The starting design is an antibody Fv, a heavy and a light variable domain, modelled against a DUF2624 domain-containing protein from Bacillus sp. M6-12. All structures and binding effects here are computed, and none has been measured. Residues are numbered sequentially along each chain, without an antibody numbering scheme.

Target: MPFCKETGLGSFPFPNFLLFQFTAKQLSHMLKKRRDRMKLYEMMINHKLNRIQAGELKEIARQYGISIEYSQAEKISKILNGKNINIFDKRQRDGVIKQVSIILGNETAAQIESIFLSLTNT

Starting design: VH: QVQLEQSGAEVKKPGSSVKVSCKASGPISPGLQISWVRQAPGQGLEWMGRIDVDTGFANYAQKFQGRVTFTADKSTATSYMELRSLKSEDTAVYYCARINLKFGIFSLDVWGLGTTVTVSS VL: DIVMTQSPLSLPVIPGEPASISCRSSQSLLDLFGENQLDWYLQKPGQSPQLLIYLASNRFSGVPDRFSGSGSGTDFTLTISRVEAEDVGVYYCLQTLSLASFTFGGGTKLEIK

The heavy chain's first two loops lie along the target helix carrying A110, Q111, S114, L117 and S118. From its third loop, heavy F103 rests against target P13, M38 and Y41, and heavy F106 against target Q63 and Y64. The light chain covers target E59 to Y64 and reaches target P13 and N16.

The first variant changes heavy S to Q at position 29 and heavy F to Q at position 57. It is expected to be a weaker binder than the starting design. Heavy Q29 still lies against target N121 but lacks the serine's hydrogen bond to that backbone, perhaps because the longer side chain overshoots. Heavy Q57 keeps the contact with target Q111, without an aromatic face to offer. Either mutation could be responsible, and neither is kept.

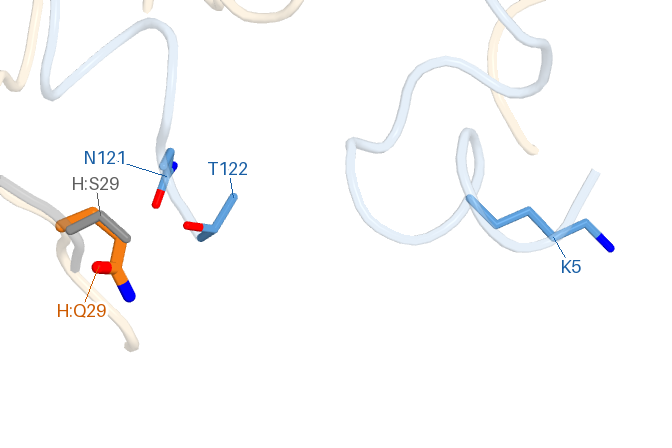
Heavy S to Q at position 29 near target K5, N121 and T122, with the old side chain gray, the new one orange and target residues blue. In every panel, a dashed line is a polar contact in that particular model; the text follows the consensus of the predictions, so the two can differ.

Next come heavy F to G at position 103 and light S to T at position 98, giving a predicted gain. The ring's contacts with target P13, M38 and Y41 disappear, and heavy G103 only grazes target L119. Light T98 lies against target Q63, where the serine bonded to the backbone of target R62. The Fv shifts, and heavy D52 and T55 pick up hydrogen bonds to target Q111. Removing a bulky ring may let the loops settle better, though the two mutations cannot be separated. Both are carried forward, and this design becomes the baseline, the best so far.

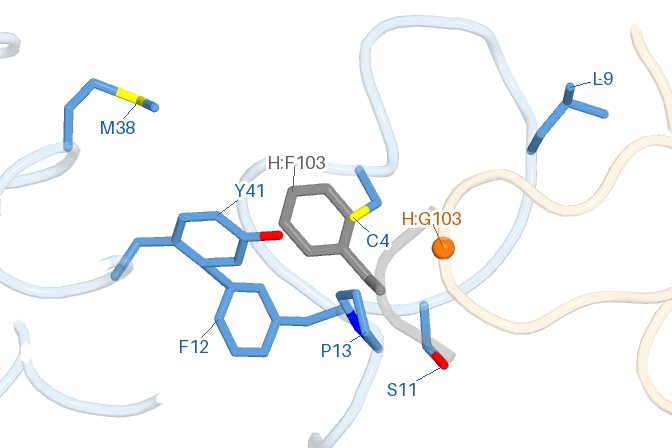
Heavy F to G at position 103, with target F12, P13, M38 and Y41.

Heavy D to L at position 52, light G to N at position 34 and light L to S at position 99 together bring a large predicted loss. The Fv has no reliable placement, so only the old contacts can be read. Heavy D52 hydrogen-bonds to target Q111 and S114, which a leucine side chain cannot do. Light L99 covers target Y64 with a nonpolar surface that serine lacks, while light G34 merely brushes target N16. The baseline stays.

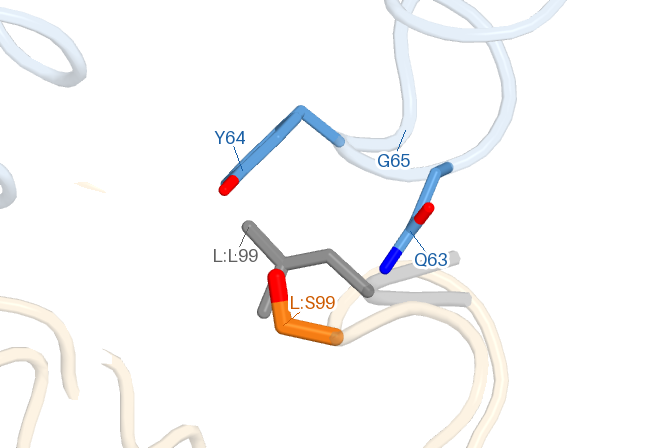
Light L to S at position 99, laid onto the baseline's pose, beside target Q63, Y64 and G65.

The following variant has heavy F to R at position 106, light D to S at position 31 and light Q to R at position 37. It is expected to be a stronger binder. Heavy R106 lies against target Q63 and Y64 as the phenylalanine did, and adds hydrogen bonds to the side chain and backbone of Q63. Arginine plausibly suits this spot because its long stem packs while its tip donates hydrogen bonds. Light S31 gives up the aspartate's bond to target Q63, and light position 37 remains at the fringe of that residue.

The pose moves too. Heavy L101 reaches target Y64, light F33 reaches target E59, and light E35 bonds to the backbone of target N16, while heavy D52 and T55 release target Q111. The credit belongs to the set, and all three mutations enter the baseline.

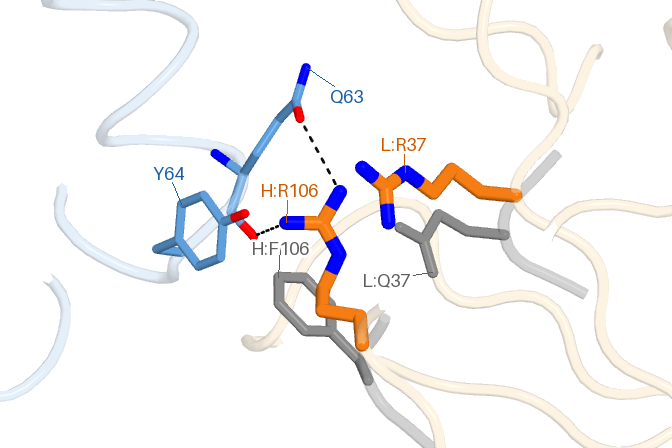
Heavy F to R at position 106 and light Q to R at position 37, with target Q63 and Y64.

With heavy G to T at position 31 and heavy R to E at position 106, the predicted loss is large. No dependable complex emerges. In the baseline, heavy G31 bonds through its backbone to target S118, and threonine adds bulk there. Glutamate reverses the charge at heavy 106 and cannot donate hydrogen bonds to target Q63, a plausible cause. Both mutations are dropped.

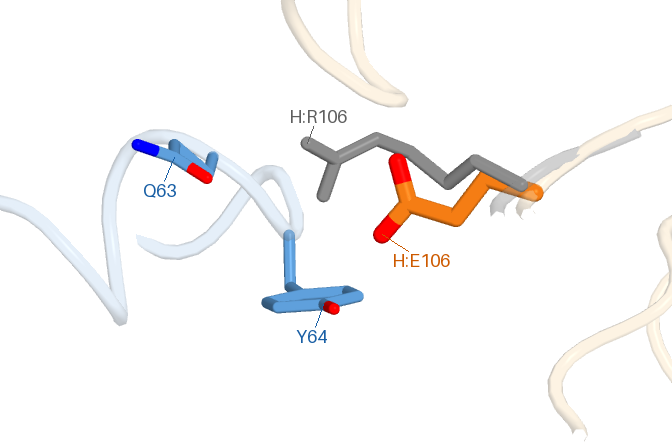
Heavy R to E at position 106, laid onto the baseline's pose, near target Q63 and Y64.

Changing heavy D to F at position 52 and heavy F to T at position 57 is expected to give a much weaker binder, again without a settled pose. Phenylalanine cannot supply heavy D52's hydrogen bond to target S114, and threonine offers target Q111 less surface than heavy F57 does. Both nonpolar replacements of D52 have now accompanied a lost pose, which suggests a need for polarity there. The baseline is unchanged.

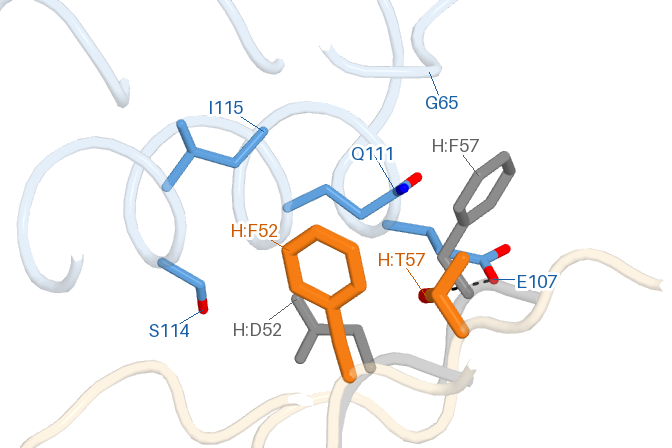
Heavy D to F at position 52 and F to T at position 57, with target G65, Q111, S114 and I115.

Another variant combines heavy G to E at position 103, heavy R to Y at position 106 and light L to K at position 99. A large predicted loss follows, and its placement is too uncertain to interpret. In the current baseline, heavy G103 makes a backbone-to-backbone hydrogen bond with target L119, a close approach that glutamate might obstruct. Tyrosine may not reproduce heavy R106's bonds to target Q63, and lysine brings a charge where light L99 covers target Y64. None is retained.

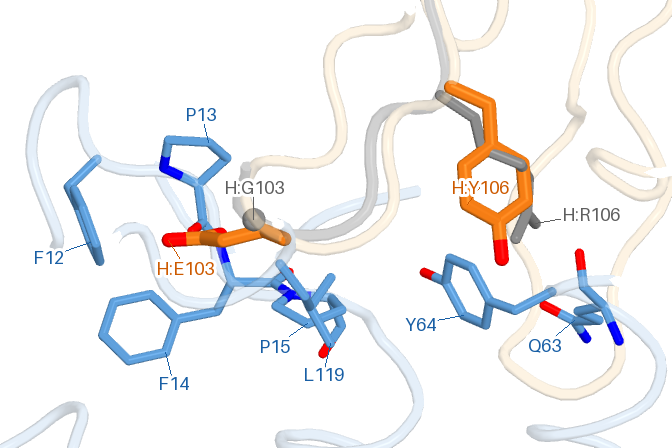
Heavy G to E at position 103 and R to Y at position 106, laid onto the baseline's pose, with target P13, P15, Q63, Y64 and L119.

Heavy T to V at position 55, light G to S at position 34 and light L to Y at position 99 are expected to make a far weaker binder. Heavy V55 moves from target A110 to Q111 and S114, and light S34 loses the glycine's faint touch on target N16. Light Y99 preserves both the backbone bond to target Q63 and the contact with Y64. In the shifted pose, heavy R106 trades its hold on the target Q63 side chain for a bond to Y64, and heavy L101 leaves Y64. That rearrangement may outweigh new contacts with target I60 and I66. The baseline holds.

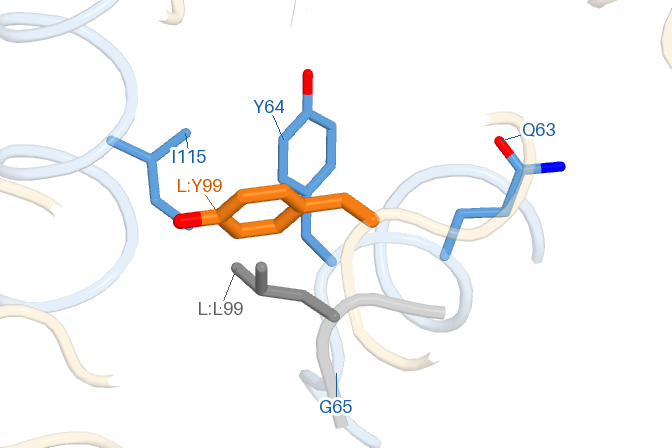
Light L to Y at position 99 beside target Q63, Y64, G65 and I115.

The next mutations are heavy R to L at position 106, light L to W at position 32 and light E to N at position 35. The result is a large predicted loss. Heavy L106 still meets target Y64 but cannot replace the arginine's bonds to Q63. Light W32 rests on target K48 and I60 instead of E59. Light N35 lets go of target N16, and as the Fv shifts, light F33 loses target N16 and F17. Two anchoring regions appear to suffer at once, and the variant is set aside.

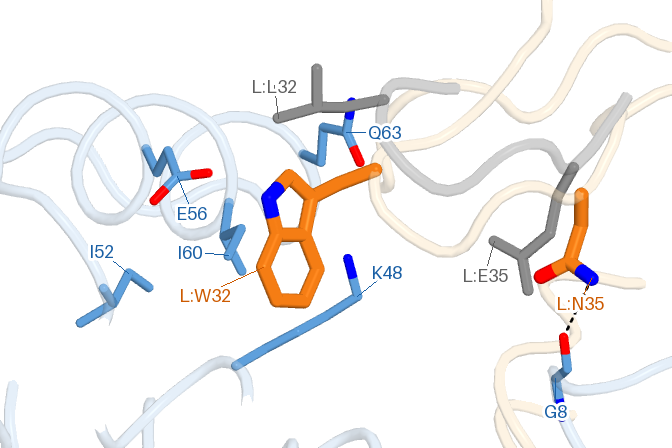
Light L to W at position 32 and E to N at position 35, with the old binder laid onto the new pose, near target K48, E56, I60 and Q63.

A variant with heavy R to K at position 50, heavy G to H at position 104 and light E to D at position 35 is expected to be a weaker binder. Heavy K50 loses the arginine's marginal contact with target Y64 and G65. Heavy H104 gains a hydrogen bond to target Y64, which the glycine only skimmed, but the pose shifts and heavy L101 leaves that tyrosine. Light D35 and F33 both lose target N16. Aspartate keeps glutamate's charge, so reach may be what matters at light 35. The baseline remains.

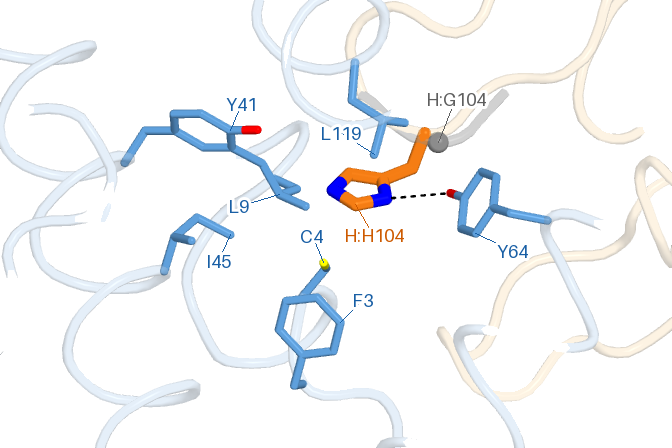
Heavy G to H at position 104 among target L9, Y41, Y64 and L119.

For heavy S to W at position 29, heavy T to S at position 55 and light S to H at position 31, the prediction is a large loss. Heavy W29 touches target N121 without the serine's hydrogen bond. Heavy S55 adds target Q111 to its contact with A110, and light H31 bonds to target Q63, which the serine hardly reached. The shifted Fv gains bonds to the backbone of target Q63 and Y64, but light L32 and F33 leave target E59, and F33 no longer lies against target N16. Extra hydrogen bonds apparently do not compensate, and nothing is carried forward.

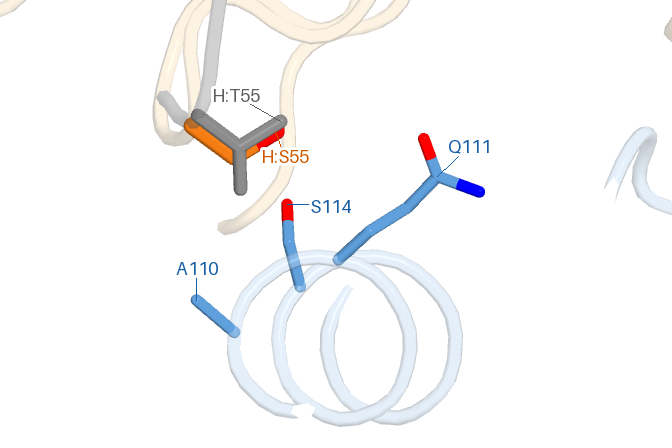
Heavy T to S at position 55 with target A110, Q111 and S114.

Heavy G to A at position 31 with light R to T at position 37 gives a predicted loss. Heavy A31 keeps the backbone bond to target S118 and adds packing against S114 and S118, while light T37 falls out of range of target Q63. Despite new contacts with target I60 and G65, the changed pose separates heavy P30 from target L117 and heavy L101 from target Y64, and costs heavy R106 its bond to the Q63 side chain. Even a methyl group may push the loop off the helix, although the light mutation could contribute. The baseline is kept.

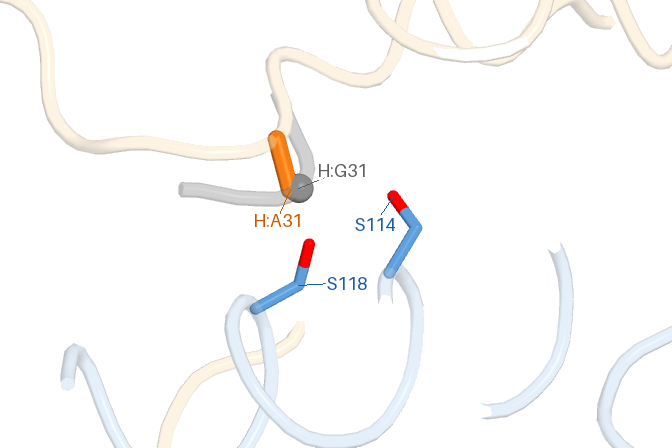
Heavy G to A at position 31 next to target S114 and S118.

Three light chain mutations follow: G to Y at position 34, E to T at position 35 and L to N at position 99. This variant is expected to be a much weaker binder and has no trustworthy pose. Bulk at light 34 and a shorter side chain at light 35 could disturb the hold on target N16, while asparagine is a poorer cover for target Y64 than leucine. All are discarded.

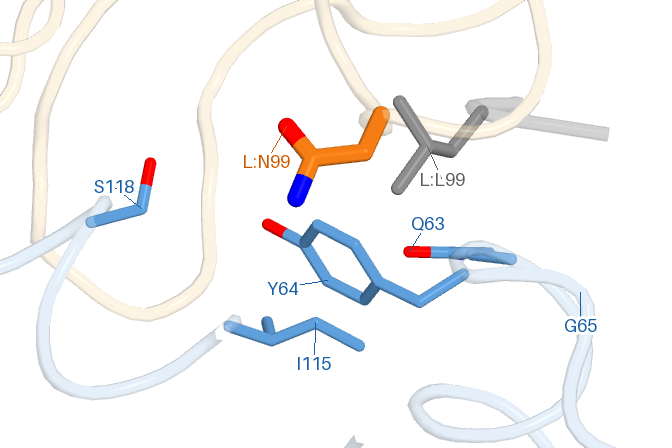
Light L to N at position 99 near target Q63, Y64, G65 and I115.

Heavy F to Y at position 57, heavy R to K at position 106 and light L to A at position 99 produce a large predicted loss. Heavy Y57 stays on target Q111 and adds a bond to the backbone of target G65. Heavy K106 keeps target Y64 and the Q63 backbone bond but loses the Q63 side chain, suggesting that charge alone does not replace arginine's branched tip. Light A99 retains the leucine's partners with less surface. Light F33 and E35 also lose target N16, for reasons the contacts do not reveal. The baseline stands.

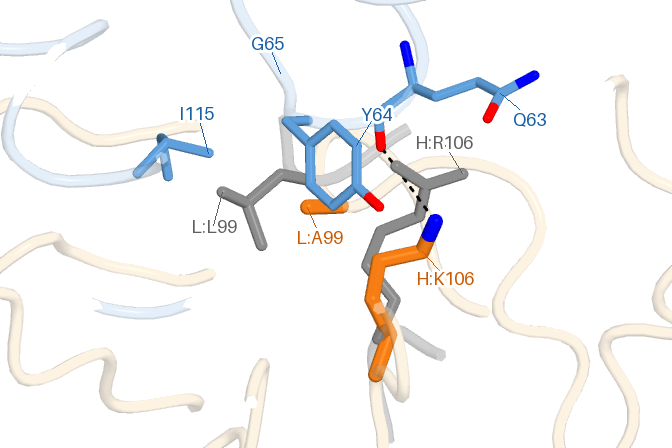
Light L to A at position 99 and heavy R to K at position 106, with target Q63, Y64 and G65.

A further variant carries heavy G to T at position 31, heavy Q to T at position 33 and light R to N at position 37. It is expected to be a weaker binder. Heavy T31 bonds to target S118 and packs against S114 and L117, so threonine here need not abolish the pose. Heavy T33 and light N37 lose their slight contacts with the target's S114 region and Q63, respectively. New contacts form with target S114, E56 and R62, but heavy P30 leaves target L117, heavy S29 loses its bond to target N121, and heavy R106 its bond to the Q63 side chain. The pattern resembles the heavy A31 variant, which also changed light 37, so the cause stays ambiguous. It is not adopted.

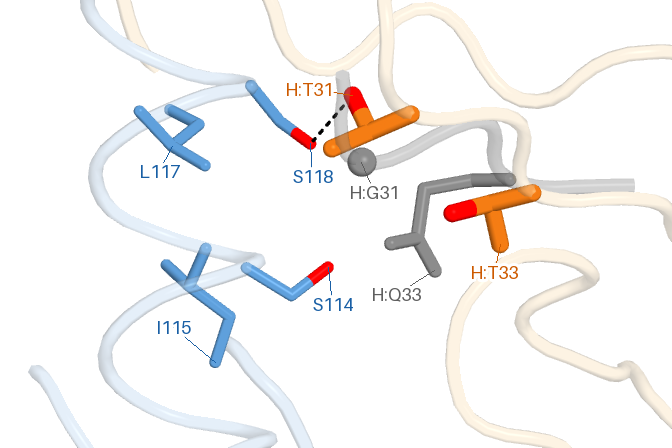
Heavy G to T at position 31 and Q to T at position 33, with target S114, I115, L117 and S118.

The best design is therefore the baseline with heavy G103 and R106 and light S31, R37 and T98. It is expected to be a much stronger binder than the start, and its interface is modelled with confidence.

Final design: VH: QVQLEQSGAEVKKPGSSVKVSCKASGPISPGLQISWVRQAPGQGLEWMGRIDVDTGFANYAQKFQGRVTFTADKSTATSYMELRSLKSEDTAVYYCARINLKGGIRSLDVWGLGTTVTVSS VL: DIVMTQSPLSLPVIPGEPASISCRSSQSLLSLFGENRLDWYLQKPGQSPQLLIYLASNRFSGVPDRFSGSGSGTDFTLTISRVEAEDVGVYYCLQTLTLASFTFGGGTKLEIK

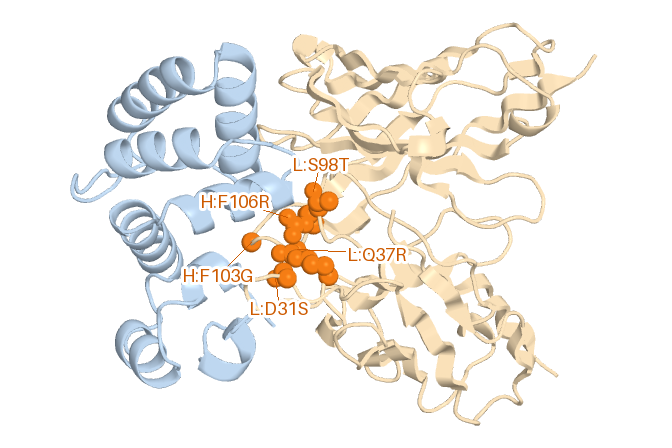
The whole final complex, with the target pale blue, the binder pale orange and side chains that differ from the start as orange spheres.

Since mutations always came in groups, each preference is an inference. At target Q63 and Y64, the predictions favor a side chain that both packs and donates hydrogen bonds, arginine at heavy 106, supported by nonpolar leucines at heavy 101 and light 99 and threonine at light 98. Around target N16, F17, F20, E59 and I60, they favor hydrophobic light L32 and F33, with the long glutamate at light 35 reaching the N16 backbone.

Along target A110 to N121, the predictions favor small residues where the loops come close: serine at heavy 29 and glycine at heavy 31 and 103. Polar heavy D52 serves target S114, and aromatic heavy F57 covers target Q111. They disfavor replacing heavy R106 or light L99, making heavy 52 nonpolar, shortening light 35, and adding bulk or new hydrogen bonds at the cost of the existing hold on target Q63 and N16.